The patch of the regulatory protein RecX that this binder covers has two halves. One is a helix face offering leucines, a serine and an arginine. The other is a helix end and loop, where acidic side chains alternate with greasy ones. All structures and binding outcomes here come from computation, with nothing measured.

The target sequence: MSQEKTPEEHRQTARNIILRQLSAAPKSRHQLTQKLVEREIPEDVIEEVLDRFEEVELIDDASFAEMLVRSRHRSKGLARRALSMELKQRGIADHQAEAALEQVTDEDEWTTAHELVSKKLSRASIPSSSDPAERKQRDRMVRRLVGMLSRKGYPSGLAFSVVTDAMNAADLDHLDE

The starting minibinder, 63 residues long: MSKKEKLKKLFENAAKEFGLDEETVDLLYKIMKNRSKQIKNKKDEKKFYKIIKRIKKPLKKNL

The two are predicted to dock like this:
Amino acid sequence: MSQEKTPEEHRQTARNIILRQLSAAPKSRHQLTQKLVEREIPEDVIEEVLDRFEEVELIDDASFAEMLVRSRHRSKGLARRALSMELKQRGIADHQAEAALEQVTDEDEWTTAHELVSKKLSRASIPSSSDPAERKQRDRMVRRLVGMLSRKGYPSGLAFSVVTDAMNAADLDHLDE
Amino acid sequence: MSKKEKLKKLFENAAKEFGLDEETVDLLYKIMKNRSKQIKNKKDEKKFYKIIKRIKKPLKKNL
Repeated sequence: MSQEKTPEEHRQTARNIILRQLSAAPKSRHQLTQKLVEREIPEDVIEEVLDRFEEVELIDDASFAEMLVRSRHRSKGLARRALSMELKQRGIADHQAEAALEQVTDEDEWTTAHELVSKKLSRASIPSSSDPAERKQRDRMVRRLVGMLSRKGYPSGLAFSVVTDAMNAADLDHLDE
Repeated sequence: MSKKEKLKKLFENAAKEFGLDEETVDLLYKIMKNRSKQIKNKKDEKKFYKIIKRIKKPLKKNL
């Protein structure tokens, strides 16, 4: 049987674990708690040490939430619904999640969704809205693009509006040529 | 002395006061260096300097 660690030895181990985690990437308090539990740090030590890290603001869930929302909206095009789920998975309190999500407005969601769809359309032959023979292909494309936006958390009404607008803009470009 | 070197020295002084080893000091330095790359407004700057000031003072022990 190994020697039993003192509370101070547990605190030193916990501090080192937390610092290593934070040096690699931003972390929420919940993520750090999960890691310390995995490493068998006693619960009272976990809470004591994390409270001190919050006191000196080395842990800051509000800042973590802001960074996650900004990063995931930019890099993955996630809408607020999907961003909210990621924040909840990381243990962010509702009020901090709501504050962080304010960075993404309705206009931002529309713009990002439109960019995602337009990129997909730039590589596609778009079935004509004026040709009845192509109607089934166009409907299938609409459903596919709406599905892509749904998986990124966009509301269905917004997704349909974006897809319709982007496809209609492509029709007008063809008529003007 | 560069701002980087001043920051590291502040961390080393605080770490010695609390008995932290060189690996711990290096980790603190990396954390603060990464956060300075993400400072985008005056509120973020104030948070950064608050952390530095508190690290220059003894951390509360066993409180």

The binder's second helix lays Leu27, Leu28 and Ile31 around target Leu19 and pairs Glu23 with target Arg20. Its third helix meets the acidic stretch, where Lys47, Lys50 and Arg54 form salt bridges to target Asp60, Glu57 and Glu55, respectively. Each round makes one or more swaps in the current lead, the best design so far, and is judged against it.

Round 1 tries K53Y, and predicted affinity is about unchanged, so the lead stays. Neither lysine nor tyrosine at this third-helix position keeps a contact with RecX.

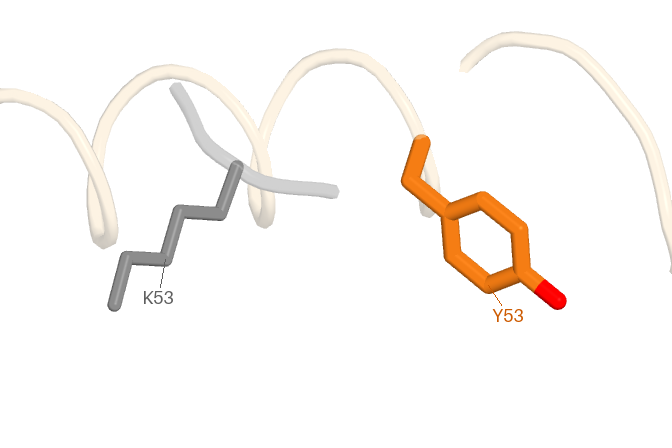
K53Y, with no target residue near enough to draw; close-ups show the old side chain in gray, the new in orange and target residues in blue. In every panel, a dashed line is a polar contact in that particular model; some don't hold up in repeat predictions, and the text doesn't count them.

K60R, in round 2, is predicted to be harmless but is not kept. The swap preserves a positive charge near the binder's end, and neither side chain steadily engages the target.

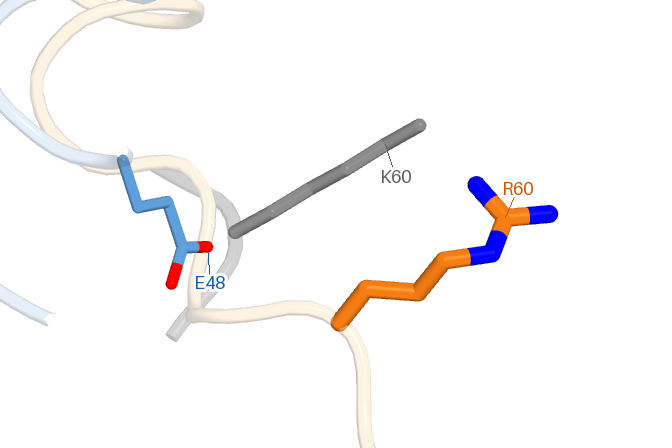
K60R, shown with target Glu48.

Round 3 pairs M32N with K47R and ranks far worse. In the lead, Met32 grazes target Leu58, while Lys47 bridges to target Asp60 and hydrogen-bonds to Ser63. The variant cannot be placed reliably on RecX, and either swap could be responsible.

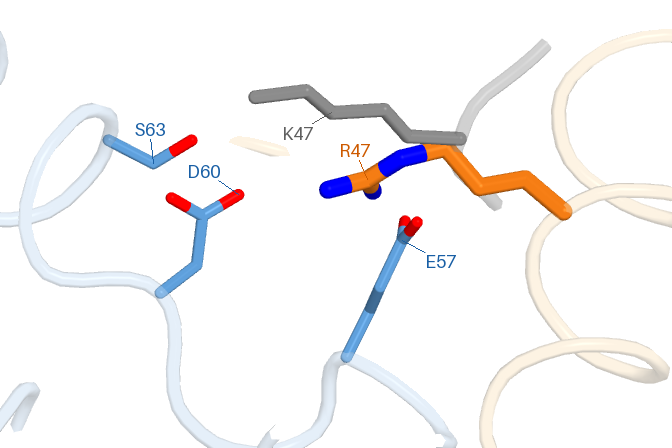
K47R laid onto the earlier pose, with target Glu57, Asp60 and Ser63.

With T24I in round 4, predicted affinity decreases. Binder Thr24 only brushes target Asn16 and Leu19, yet the isoleucine version has no dependable pose. This edge may prefer something small or polar, though such light contacts explain little.

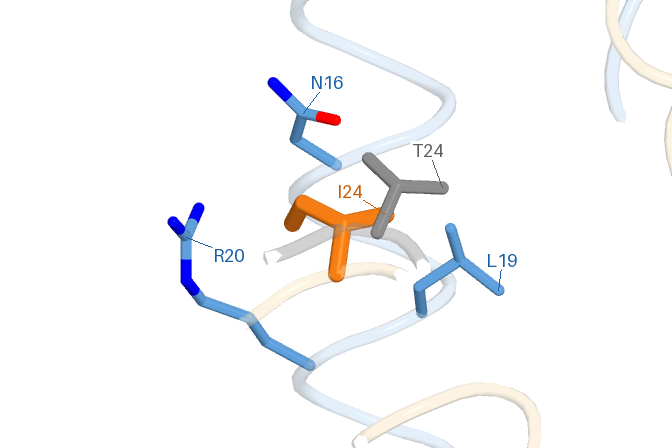
T24I beside target Asn16, Leu19 and Arg20.

Round 5 brings K50R, a predicted gain that becomes the current lead. The lysine lies against target Glu57 and forms a salt bridge with it, and arginine keeps that bridge. Its broad, flat charged group may meet the carboxylate at a better angle. In this lead, binder Arg54 also pairs with Glu57.

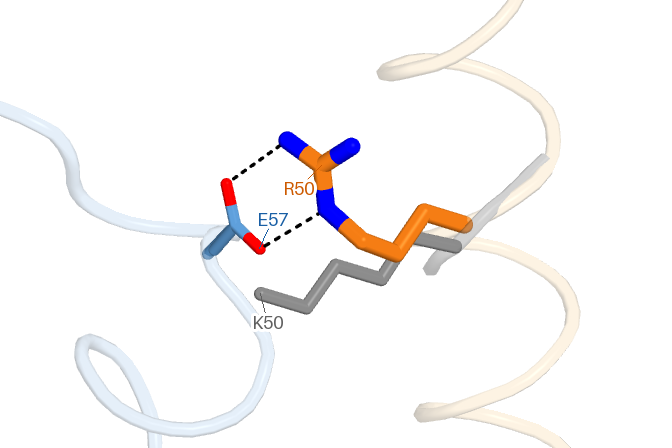
K50R with target Glu57.

R35A follows in round 6, and predicted binding is much weaker. Binder Arg35 hydrogen-bonds to the backbone of target Glu57 and Leu58 while resting against Leu58. Alanine can make neither side-chain bond, and no convincing pose emerges, suggesting that the arginine anchors the binder to this loop.

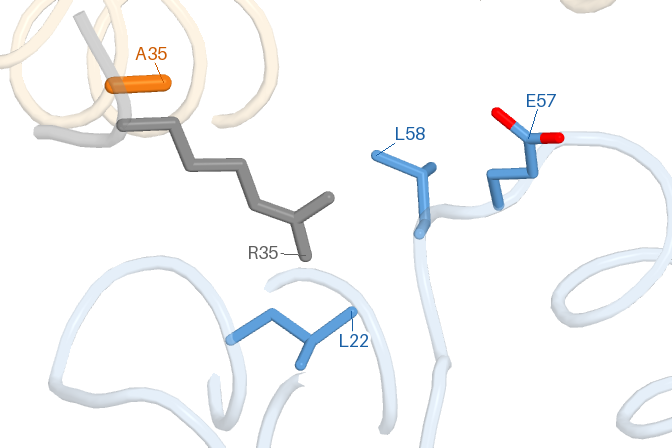
R35A with target Leu22, Glu57 and Leu58.

Round 7 tests I51F, a large predicted loss. The isoleucine sits against target Glu57, whereas phenylalanine lies on Val56 and Leu58. Binder Arg50 and Arg54 both lose their bridges to Glu57, and Lys47 loses its bond to target Ser63. The ring probably takes up room that this polar network needs.

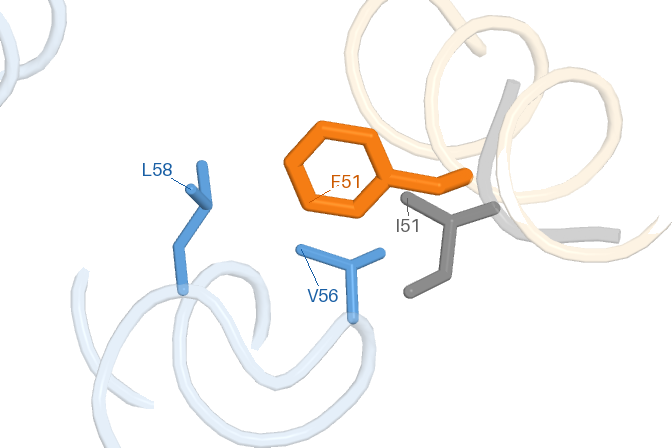
I51F with target Val56 and Leu58.

In round 8, K40E and R54Y together rank far worse. Binder Lys40 sits near the like charge of target Arg70, but glutamate finds no lasting partner there. Tyr54 gives up the bridge to target Glu57, lying instead along Arg52, Glu55 and Val56 and making new hydrogen bonds. The binder shifts, gaining some greasy contacts while Lys47 and Arg50 lose their salt bridges. That looks like a poor trade, though neither swap can be blamed alone.

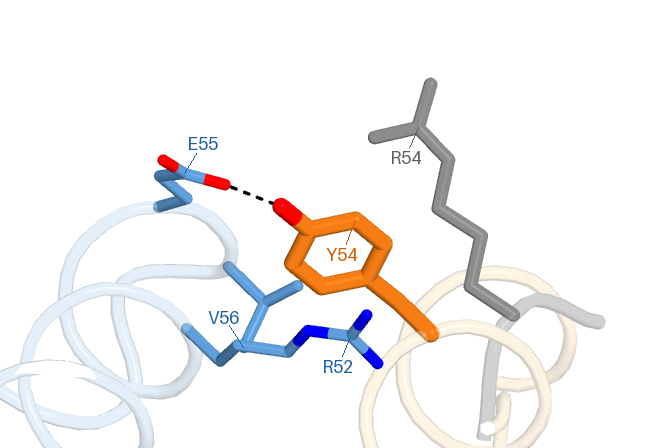
R54Y with target Arg52, Glu55 and Val56.

Round 9 makes the swap I55L, and predicted affinity decreases sharply. Isoleucine touches target Leu58, while leucine meets Phe53 in a shifted pose. Binder Pro58 and Leu59 pick up contacts around target Arg52, but Lys47 and Arg50 again lose their bridges. Even the position of a side-chain branch seems to matter for seating this helix.

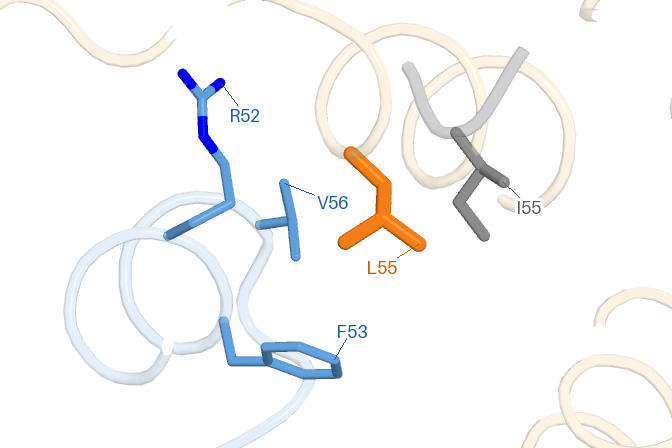
I55L with target Arg52, Phe53 and Val56.

L28W, in round 10, is predicted to be harmful. Tryptophan keeps the leucine's contact with target Leu19 and also reaches Leu58. Touching more does not help here, perhaps because the rigid ring fits awkwardly between the two.

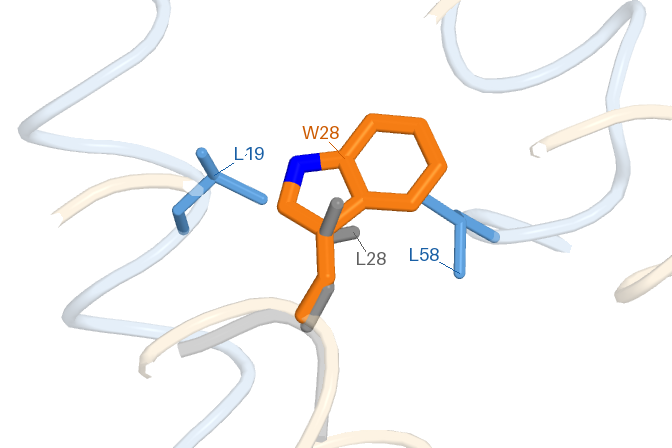
L28W with target Leu19 and Leu58.

Round 11 tries K40R, which ranks about level and is not carried forward. Arginine adds some contact with target Arg70, but it still puts one positive charge beside another.

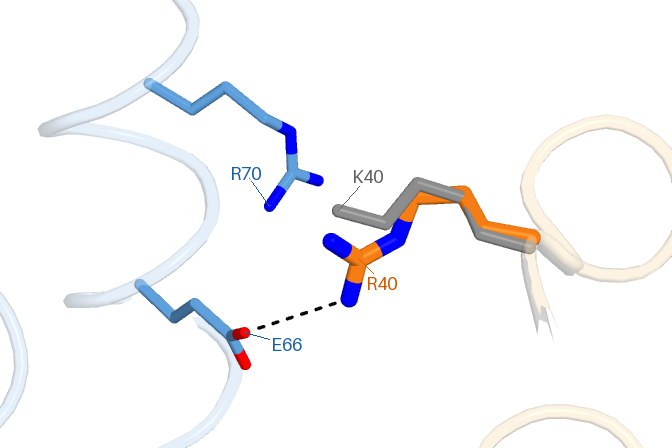
K40R with target Glu66 and Arg70.

Round 12 combines E23R and L28M, for a steep predicted loss. The lead has Glu23 paired with target Arg20 and Leu28 against target Leu19, while the variant has no trustworthy placement. Turning an attraction into a repulsion is a plausible cause, but the methionine may contribute too.

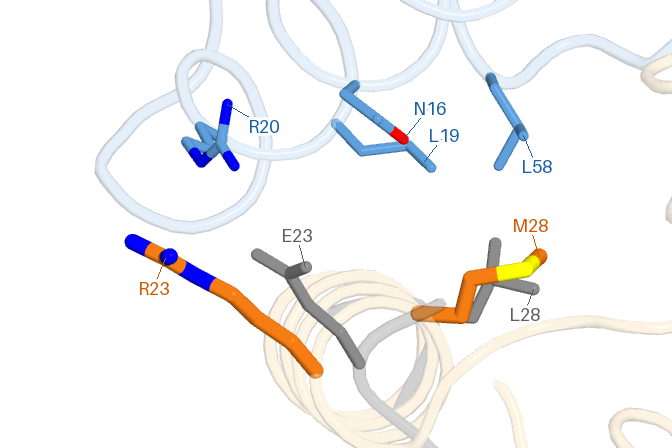
E23R and L28M with target Asn16, Leu19, Arg20 and Leu58.

With I31Y in round 13, predicted binding is far weaker. Binder Ile31 nestles among target Leu19, Leu22 and Ser23. With tyrosine the pose becomes uncertain, probably because a long ring with a polar tip cannot fit the same space.

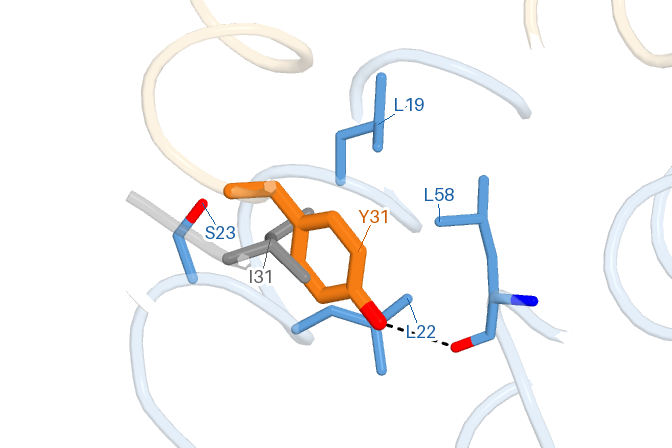
I31Y with target Leu19, Leu22, Ser23 and Leu58.

Round 14 joins R54K with P58A, and predicted affinity increases, so both enter the current lead. Lys54 retains the arginine's contact with target Val56 and its bridge to Glu57, and adds a hydrogen bond to the backbone of Glu55. Ala58 touches target Val56 more lightly than proline does, but alanine generally suits a helix better. The gain could come from either swap or both.

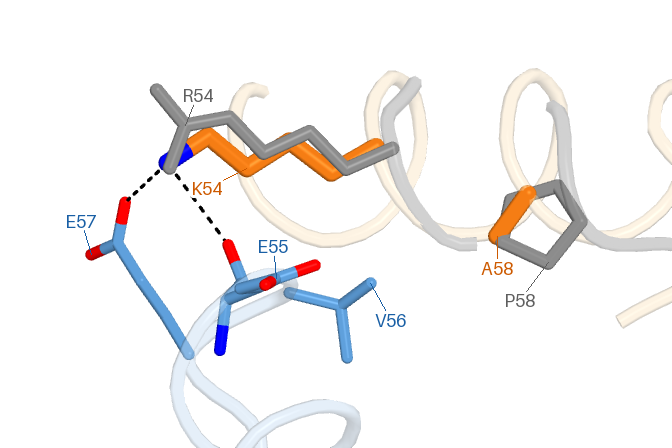
R54K and P58A with target Glu55, Val56 and Glu57.

L28A, in round 15, ranks much worse. Leucine reaches target Leu19, whereas alanine holds no contact. Taken with the tryptophan result, this suggests that the position needs a medium-sized hydrophobic side chain.

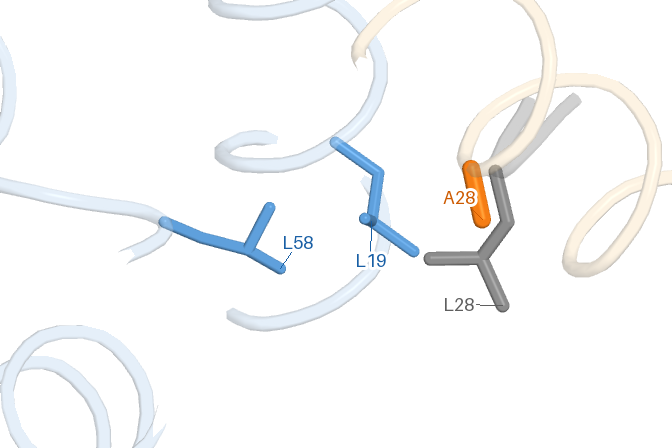
L28A with target Leu19 and Leu58.

Round 16 tests L20V, which is predicted to be helpful and joins the lead. This binder loop position has no persistent target contact with either side chain. Elsewhere, binder Lys30 now meets target Ser23 and binder Leu63 meets target Phe53. Valine may subtly adjust how the helices sit, but its own contacts offer no explanation.

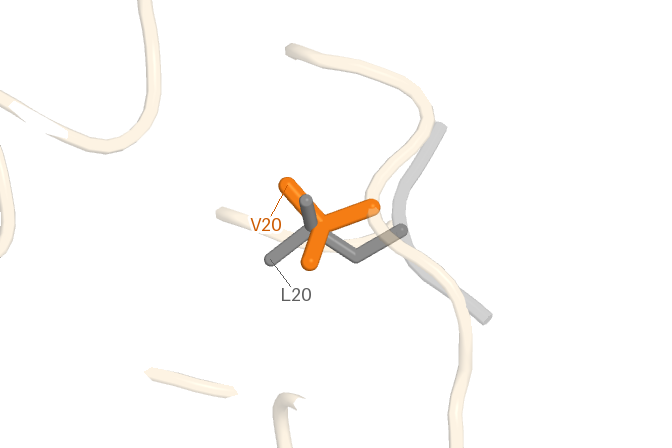
L20V, with no target residue close enough to draw.

In round 17, M32G brings a large predicted loss. The methionine's faint touch on target Leu58 disappears, as does the bond from binder Lys54 to the backbone of target Glu55. Glycine tends to destabilize helices, and methionine may support the binder's own fold, so the damage could be mostly indirect.

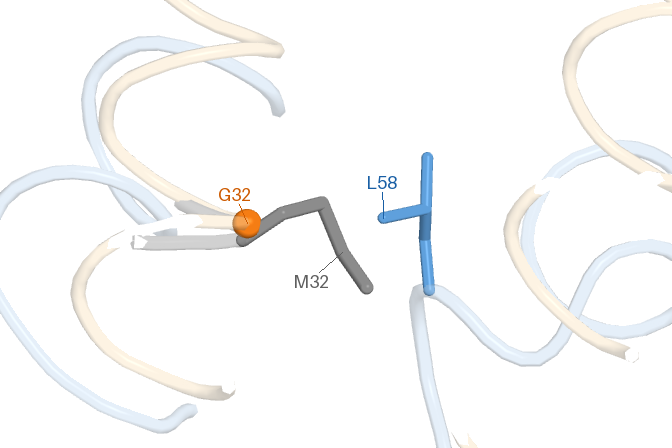
M32G with target Leu58.

The best design overall is the round 16 lead, which carries L20V, K50R, R54K and P58A. It ranks far better than the start, and its interface is predicted with confidence.

Its sequence: MSKKEKLKKLFENAAKEFGVDEETVDLLYKIMKNRSKQIKNKKDEKKFYRIIKKIKKALKKNL

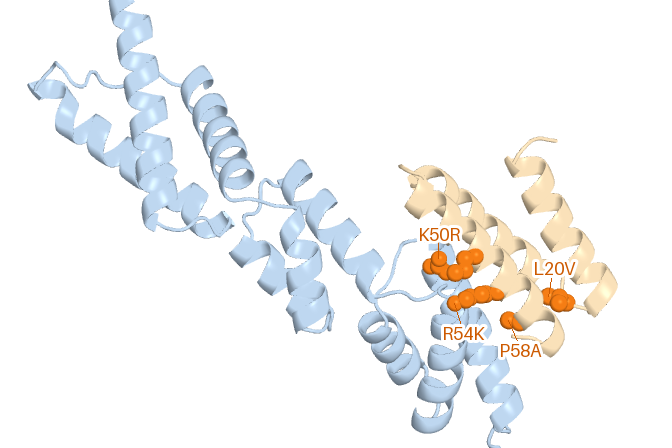
The whole final complex, with RecX in pale blue, the binder in pale orange and side chains that differ from the start as orange spheres.

Against the RecX helix bearing Leu19, the predictions favor medium-sized aliphatic side chains, especially leucine at binder position 28 and isoleucine at 31, with Leu27 alongside. Polar contacts frame that patch: binder Glu23 pairs with target Arg20, Asn34 bonds to the backbone of target Ser23, and Arg35 holds the backbone of the target loop. Leu27 and Asn34 are never varied, so their case rests on modelled contacts alone.

Along the target's acidic stretch, the predictions favor positive charges, with lysine at binder position 47, arginine at 50 and lysine at 54 (tested only together with Ala58). Isoleucines at 51 and 55 appear to keep those charges lined up with target Glu57 and Asp60. Away from the main contacts, the binder fares best with Val20, Thr24 and Met32. The changes to avoid are aromatic rings at 28, 31 or 51, trimming away the side chains at 28, 32 or 35, and swaps that buy new contacts at the cost of the third helix's salt bridges.